Mutational analysis of an antibody Fv against a bdelloid WWE domain-containing protein

The surface covered by the binder comprised strands and adjoining loops of a WWE domain-containing protein from Bdelloidea, where hydrophobic side chains lay among polar and charged ones. All structures and effects on binding came from computation, not experiment.

The target sequence was: MAGESGQWFWNAAQNPFSPNTPAQWEPYSAQDNAKIEQSLKNKDTKAELASHHIFFKERMQVHKSDFQKQRPVKRDPPPPK

The starting antibody Fv was: VH: QVQLQESGPGLVKPSETLSLTCTVSGFISSRMIIHWVRQAPGKGLEWLGVISGNGVKEYNTPFTSRLTISVDTSKNQFSLKLSSVTAADTAVYYCAREDNRSLGHWGQGTLVTVSS VL: EIVLTQSPDFQSVTPKEKVTITCRASQSVSSYLHWYQQKPDQSPKLLIKHASTLVSGIPSRFSGSGSGTDFTLTINSLEAEDAATYYCQQGYSMKATFGQGTKLEIK

The two are predicted to dock like this:
């Protein structure tokens, strides 16, 4: 895939929404990262992975089968405006 | 004890937009999950969509072009707008809170009638 | 879309009898199948969550069973106040769906 892109991470902390819990940013696999980057390039509202959607505006990974299972994501470097 | 209260206009003219709010007792956390469900008179329950307090949302497929669901945490409110309404949109509209995939807390519902 | 089909649509029943309502899903929903009771002019009320877990405050005459595609709600000794419409709902997908409902009336 074209390398003008960034690397996406998801927060693997046990309680990622607690303000007192340090983030544990884990990279997506090369395959998943390429899918996320393609959807970002296409200006989609979300990327679709095997078990999750990545919502760009909200910066959130959401499990396809359980809306409760949400985790923050980020891109390094931040996405172009 | 979580309480939910729907409010809306009662009567909406065809082709206009119906607007509803769901007011939450207490605060809306980023992880709170609210579903919108409606029920036409004498009919069954129809799922419309879901939203969490952080704004992530999903719609029932037939409604994706007409339905907007949103949240305003500063007002403790979730909102629903349905555009281009017809008589088929006459229903009682509910908001319901999800807890672990089931809907344990429902508002009392608000009837919206679409009539010329 | 996961379609839930309930059976029967309507049943007239005698108090104290056992009542069985079924819900069939068009694809597996694992155990994420829930049952609601709705009386006229009232909001739905959750009875059974996750196929078989009785919600606190619901009478023990209500029970649920099943997994995958075939689920059953049972009322072991019907009471007059159980006259209502009953719905199943799947929470397997974030796009929830409901069965068409089963109306129970008292003979």

Residues were numbered sequentially along each chain. Each candidate was made from, and compared with, the best design so far.

1. Heavy-chain p.Ser52Asp + p.Val56Ala altered CDR-H2 of the starting design, whose placement on the target was too uncertain to assign contacts. The variant showed a loss of predicted affinity. It could not be placed reliably either, leaving the loss unexplained.

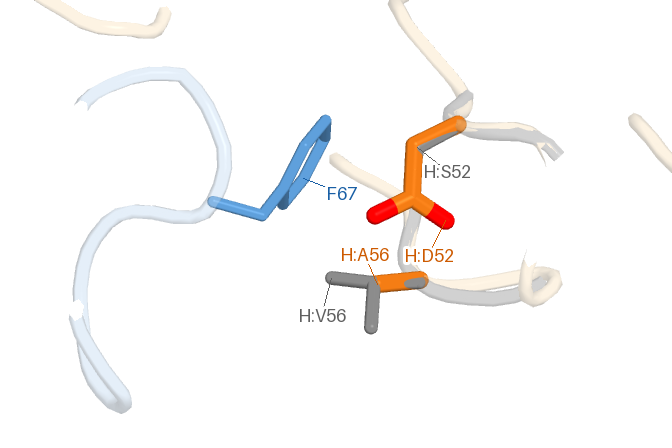
Heavy-chain p.Ser52Asp + p.Val56Ala near target Phe67, with the old binder laid onto the new pose, old side chains gray, new ones orange and target residues blue. Only one of the repeated predictions is pictured each time, with dashes for its possible hydrogen bonds; only those that persist from model to model count as bonds in the text.

2. Heavy-chain p.Arg31Gly + p.Val56Ile + p.Arg101Lys altered all three heavy-chain CDRs, again without known contacts. With these mutations, the modelled association deteriorated. The pose remained uncertain and offered no explanation.

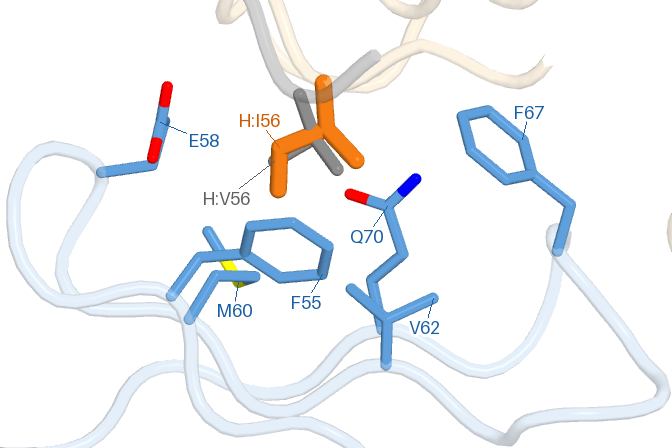
Heavy-chain p.Val56Ile with target Phe55, Met60, Val62 and Phe67.

3. Heavy-chain p.Ser30Pro + p.Glu98Tyr replaced CDR-H1 and CDR-H3 residues with no established partners. The pair was predicted to make the Fv bind far better and was carried forward. In the now credible pose, heavy-chain Tyr98 hydrogen-bonded to target Asp66, while heavy-chain Pro30 made no persistent contact. Replacing a carboxylate with a hydrogen-bond donor near an aspartate plausibly helped, although the proline might also have contributed by stiffening its loop.

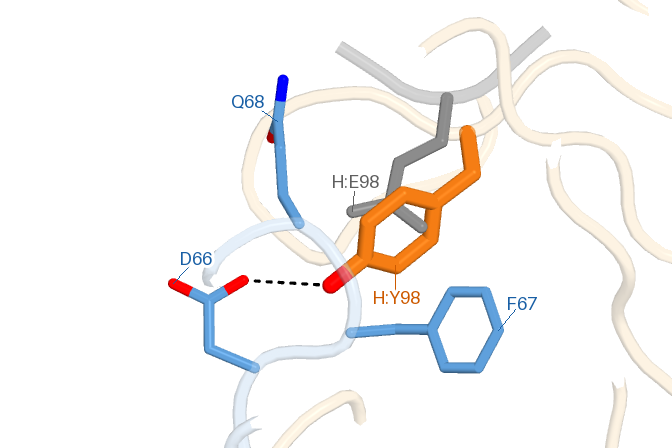
Heavy-chain p.Glu98Tyr with target Asp66, Phe67 and Gln68.

4. Heavy-chain p.Ser52Asn + p.Val56Ile changed a serine hydrogen-bonded to target Gln70 and a valine resting on target Phe55, Glu58, Met60, Val62 and Phe67. This lowered predicted affinity. The isoleucine kept the same partners, but the asparagine lost the hydrogen bond, and heavy-chain Glu58 lost its salt bridge to target Lys46. These losses apparently outweighed new CDR-H1 contacts.

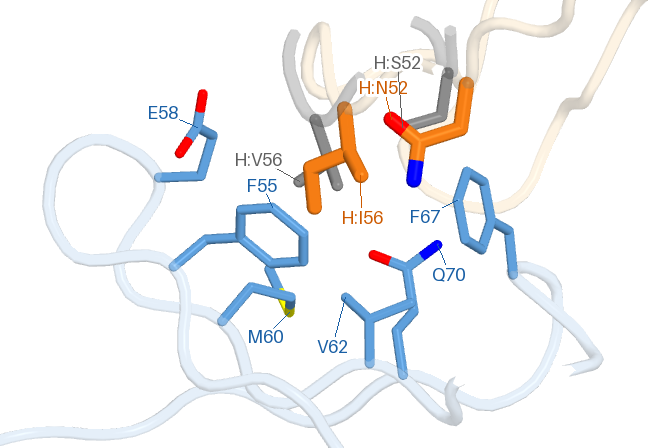
Heavy-chain p.Ser52Asn + p.Val56Ile with target Phe55, Val62, Phe67 and Gln70.

5. Heavy-chain p.Tyr98Thr replaced the tyrosine bonded to target Asp66. In the model, this mutant was a large step backward. Threonine only grazed target Gln68, and neighbouring heavy-chain Asp99 lost its hydrogen bond to that residue. The shorter side chain probably could neither reach the aspartate nor support CDR-H3 as the ring had.

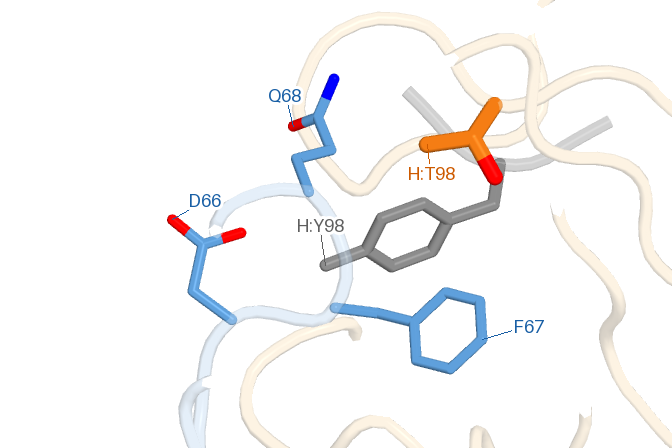
Heavy-chain p.Tyr98Thr with target Asp66, Phe67 and Gln68.

6. Heavy-chain p.Glu58Tyr + p.Tyr98Lys changed the same tyrosine and a CDR-H2 glutamate that paired with target Lys46 and lay against target Phe55. The computed verdict was essentially unchanged binding, and the pair was not retained. Heavy-chain Tyr58 hydrogen-bonded to target His53 and packed against target His53, Phe55 and Phe67. These aromatic contacts may have offset the loss of the salt bridge and of CDR-H3 hydrogen bonds to target Asp66 and Gln68.

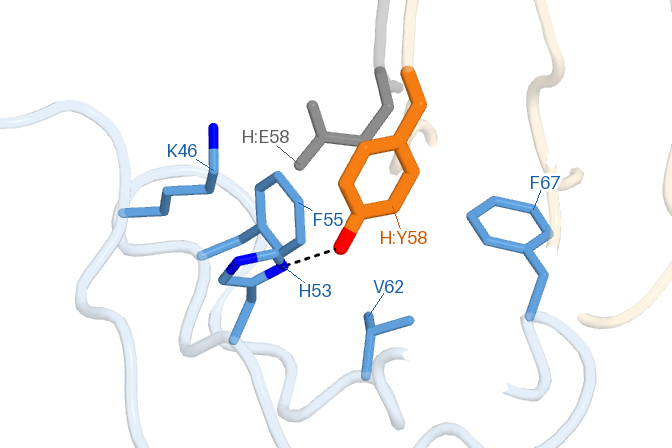
Heavy-chain p.Glu58Tyr with target Lys46, His53, Phe55 and Phe67.

7. Heavy-chain p.Ser52Phe + p.Glu58Asp altered the partners of target Gln70 and Lys46, respectively. The variant showed a large loss of predicted affinity. Aspartate preserved the salt bridge, while phenylalanine lay against target Val62 and Gln70 without a hydrogen bond. Heavy-chain Asn54 also lost its bond to target Gln70, and heavy-chain Val50 and Val56 left target Phe67, suggesting that the ring displaced CDR-H2.

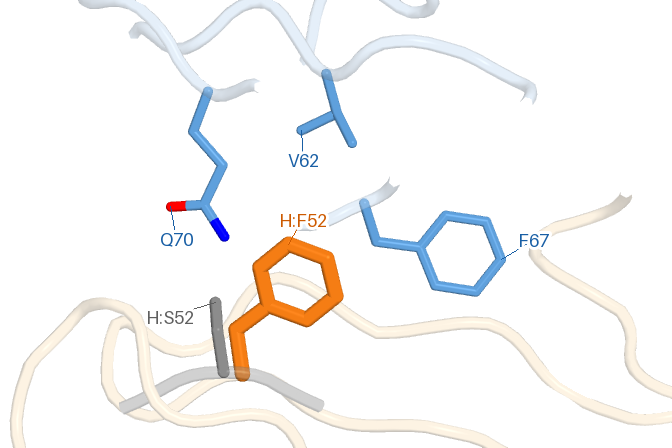
Heavy-chain p.Ser52Phe with target Val62, Phe67 and Gln70.

8. Heavy-chain p.Arg31Thr + p.Ile33Phe + p.Asp99Ser replaced an arginine on target Phe17, an isoleucine on target Phe67 and Gln68, and an aspartate bonded to target Gln68. With these mutations, the modelled association deteriorated sharply. The threonine gained contacts, but heavy-chain residues 99 and 100 lost their bonds to target Gln68, as did heavy-chain Ser52 to target Gln70. Disruption of this network was a likely cause, though no single mutation could be blamed.

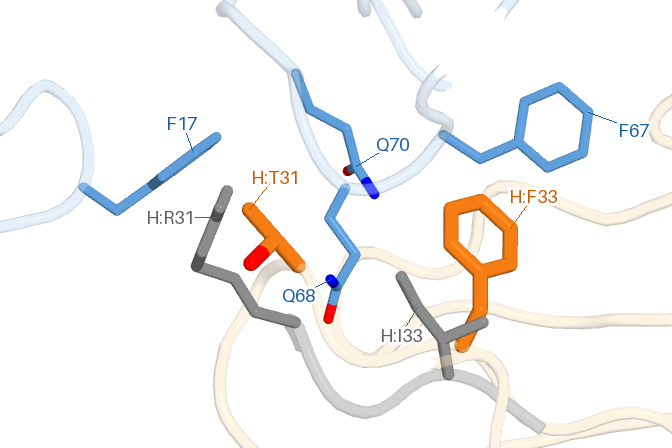
Heavy-chain p.Arg31Thr + p.Ile33Phe with target Phe17, Phe67, Gln68 and Gln70.

9. Heavy-chain p.Arg31Glu + p.Val56Met accompanied light-chain p.Tyr92Trp in CDR-L3. The original residues respectively touched target Phe17, covered the patch around target Val62 and brushed target Ser65. The combination was predicted to make the Fv bind far worse. Despite a new backbone hydrogen bond from the tryptophan to target Ser65, the glutamate left target Phe17 and heavy-chain Ser52 lost its bond to target Gln70. The longer methionine now reached that glutamine and may have disturbed it.

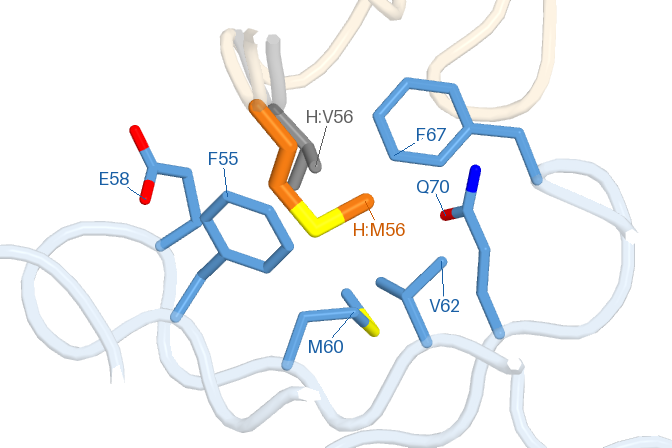
Heavy-chain p.Val56Met with target Phe55, Met60, Val62 and Gln70.

10. Heavy-chain p.Ile33Phe changed only the CDR-H1 residue lying on target Phe67 and Gln68. It greatly lowered predicted affinity. No dependable pose remained, suggesting that an aromatic ring was too bulky here.

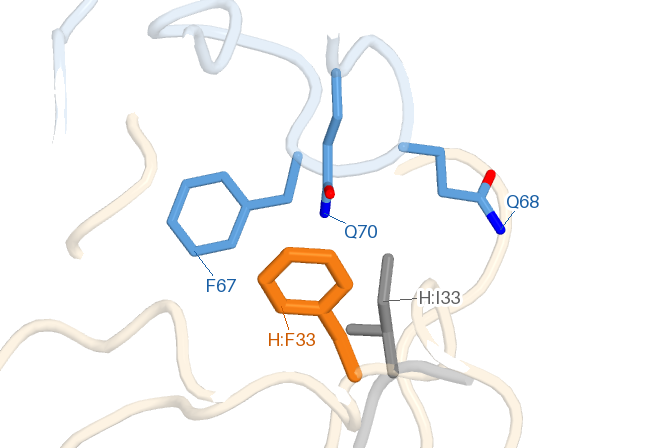
Heavy-chain p.Ile33Phe with target Phe67, Gln68 and Gln70.

11. Heavy-chain p.Val56Pro replaced the valine on target Phe55, Glu58, Met60, Val62 and Phe67. In the model, this mutant was an improvement, and it became the best design so far. Proline retained only target Phe55, Glu58 and Val62. Heavy-chain Arg31 reached target Gln70 and light-chain Met94 reached target Ser65, but heavy-chain Arg101 lost its salt bridge to target Asp66 and approached the like-charged target Lys69. The contacts did not explain the gain; proline may have held CDR-H2 in a suitable shape.

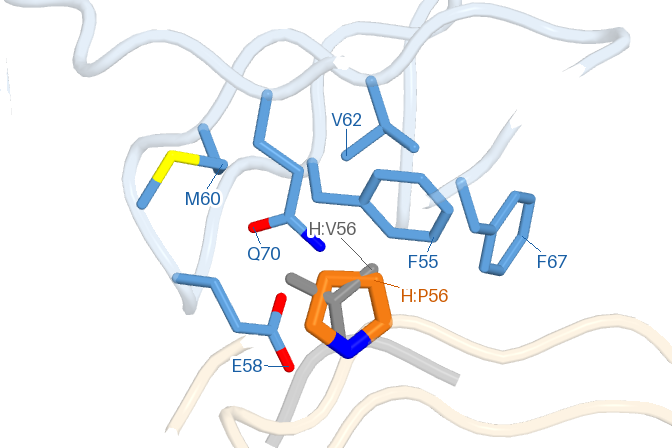
Heavy-chain p.Val56Pro with target Phe55, Glu58, Met60, Val62 and Phe67.

12. Heavy-chain p.Pro56Met + light-chain p.Gly91Tyr replaced that proline and a CDR-L3 glycine that skimmed target Ser65. The computed verdict was reduced binding. The tyrosine made only glancing contacts, while methionine spread across the hydrophobic patch to target Gln70, which lost its bonds to heavy-chain Ser52 and Asn54. As in candidate 9, broader packing seemed to come at the expense of hydrogen bonding.

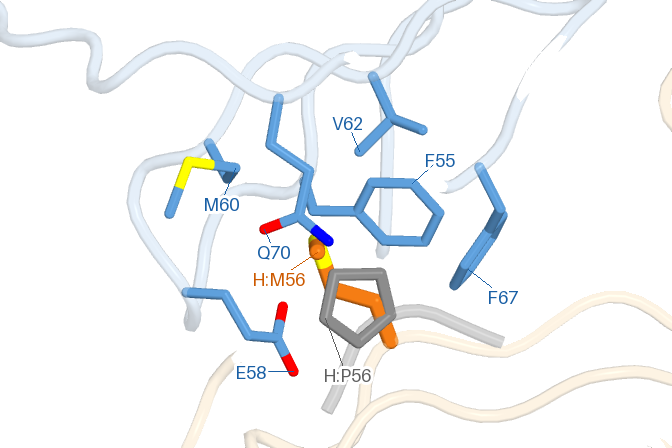
Heavy-chain p.Pro56Met with target Phe55, Met60, Val62 and Gln70.

13. Heavy-chain p.Asn54Tyr + p.Pro56Ile changed a CDR-H2 asparagine bonded to target Gln70 and the proline on target Phe55, Glu58 and Val62. The variant showed a large loss of predicted affinity. It could not be positioned reliably, so crowding by the larger side chains remained a conjecture.

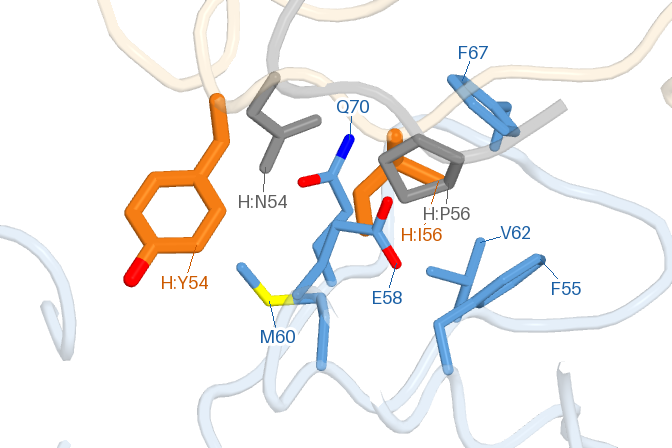
Heavy-chain p.Asn54Tyr + p.Pro56Ile with target Phe55, Met60, Val62 and Gln70.

14. Heavy-chain p.Ile33Phe + p.Pro56Ile + p.Tyr98Asp altered the same proline and two residues that together covered target Asp66, Phe67 and Gln68. With these mutations, the modelled association deteriorated severely, and no trustworthy pose emerged. The phenylalanine alone might have sufficed, as in candidate 10, and the new carboxylate may also have repelled target Asp66.

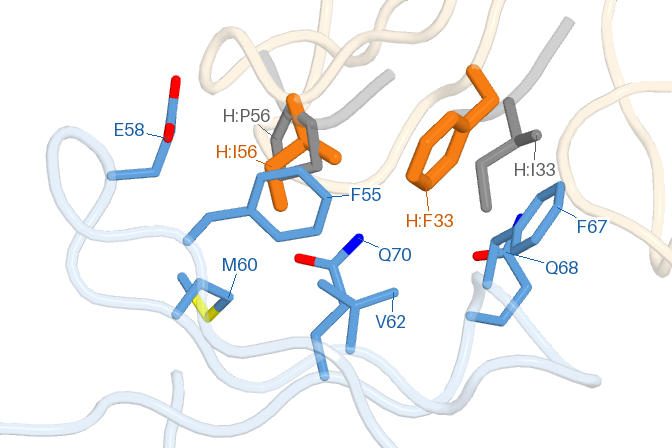
Heavy-chain p.Ile33Phe + p.Pro56Ile with target Phe55, Val62, Phe67 and Gln68.

15. Heavy-chain p.Asn54His changed only the asparagine bonded to target Gln70. It was predicted to make the Fv bind far worse. Histidine settled instead against target Phe17 and Met60, and heavy-chain Lys57 gained a salt bridge to target Glu58. Neither compensated, suggesting that the position needed a compact hydrogen-bonding partner for the glutamine.

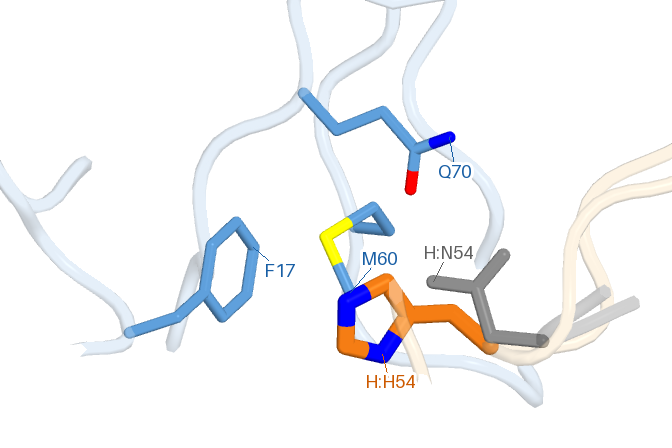
Heavy-chain p.Asn54His with target Phe17, Met60 and Gln70.

16. Heavy-chain p.Ser52Gln + light-chain p.Met94His replaced the serine bonded to target Gln70 and a CDR-L3 methionine lying along target Ser65, Asp66 and Phe67. The pair greatly lowered predicted affinity and left the pose unresolved. Glutamine may have been too long, or histidine less adaptable than methionine, but their effects could not be separated.

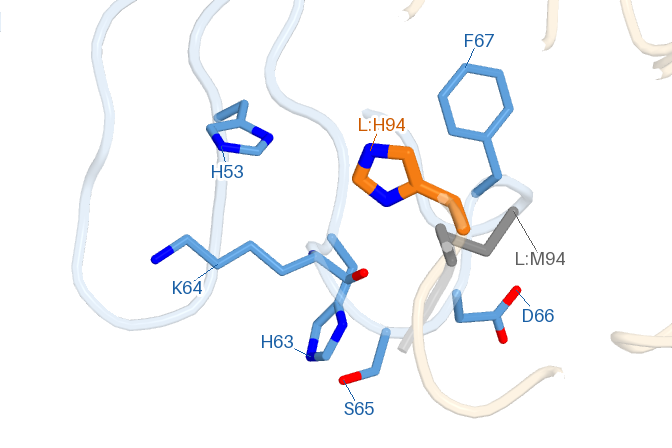
Light-chain p.Met94His with target Ser65, Asp66 and Phe67.

17. Heavy-chain p.Ile33Val + p.Ser52Thr + p.Asn54Ser changed the isoleucine on target Phe67 and Gln68 and both CDR-H2 residues bonded to target Gln70. The computed verdict was improved binding, and all three were retained. Those interactions survived, and threonine added packing against target Phe67. Heavy-chain Pro30 now met target Phe17 and made a backbone hydrogen bond to target Gln70, while heavy-chain Arg101 was no longer close to target Lys69. Together, these conservative mutations probably allowed a closer fit.

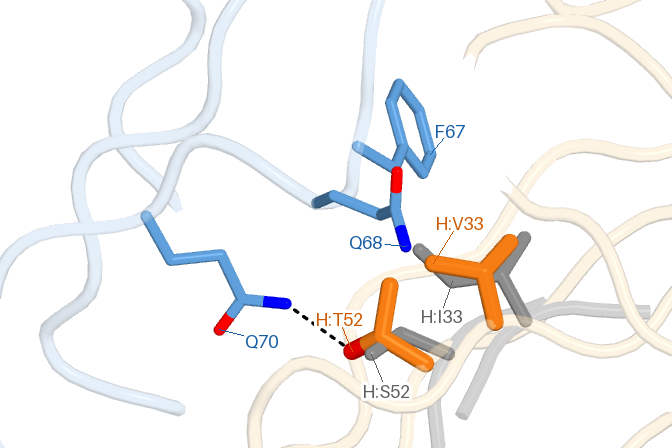
Heavy-chain p.Ile33Val + p.Ser52Thr with target Phe67, Gln68 and Gln70.

Candidate 17 was the best overall, with a confidently modelled interface and far better predicted binding than the starting design. It carried heavy-chain p.Ser30Pro + p.Ile33Val + p.Ser52Thr + p.Asn54Ser + p.Val56Pro + p.Glu98Tyr.

Its sequence was: VH: QVQLQESGPGLVKPSETLSLTCTVSGFISPRMVIHWVRQAPGKGLEWLGVITGSGPKEYNTPFTSRLTISVDTSKNQFSLKLSSVTAADTAVYYCARYDNRSLGHWGQGTLVTVSS VL: EIVLTQSPDFQSVTPKEKVTITCRASQSVSSYLHWYQQKPDQSPKLLIKHASTLVSGIPSRFSGSGSGTDFTLTINSLEAEDAATYYCQQGYSMKATFGQGTKLEIK

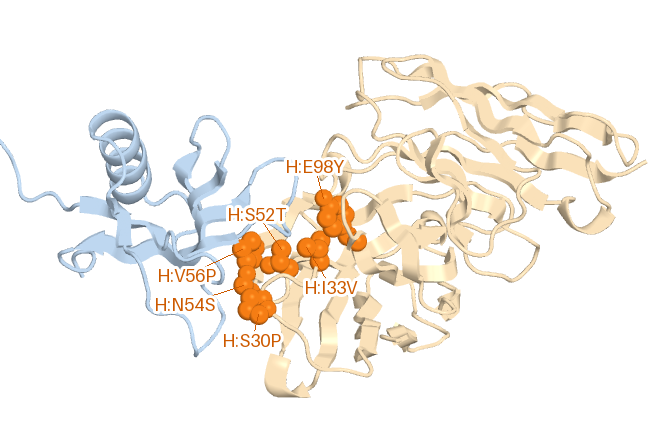
The whole final complex, with the target pale blue, the binder pale orange and side chains differing from the start as orange spheres.

Overall, the predictions favored a binder that enclosed target Phe67 while hydrogen-bonding to target Ser65, Asp66, Gln68 and Gln70. On the heavy chain, this meant a modest aliphatic residue at 33, serine or threonine at 52, asparagine or serine at 54, proline at 56 and tyrosine at 98. Heavy-chain Pro30 and Arg31 covered target Phe17, heavy-chain residues 99 to 101 bonded to target Gln68 and Ser65, and heavy-chain Val50 and light-chain Met94 flanked target Phe67. Heavy-chain Glu58 paired with target Lys46, although tyrosine remained a possible alternative there. The predictions disfavored heavy-chain Phe33, His54 and Thr98, each tested alone, and, less certainly, acidic residues at heavy-chain 98, side chains larger than threonine at 52, and isoleucine or methionine at 56. In general, they favored compact side chains that preserved the hydrogen bonds to target Gln70 over bulkier ones that merely touched more surface.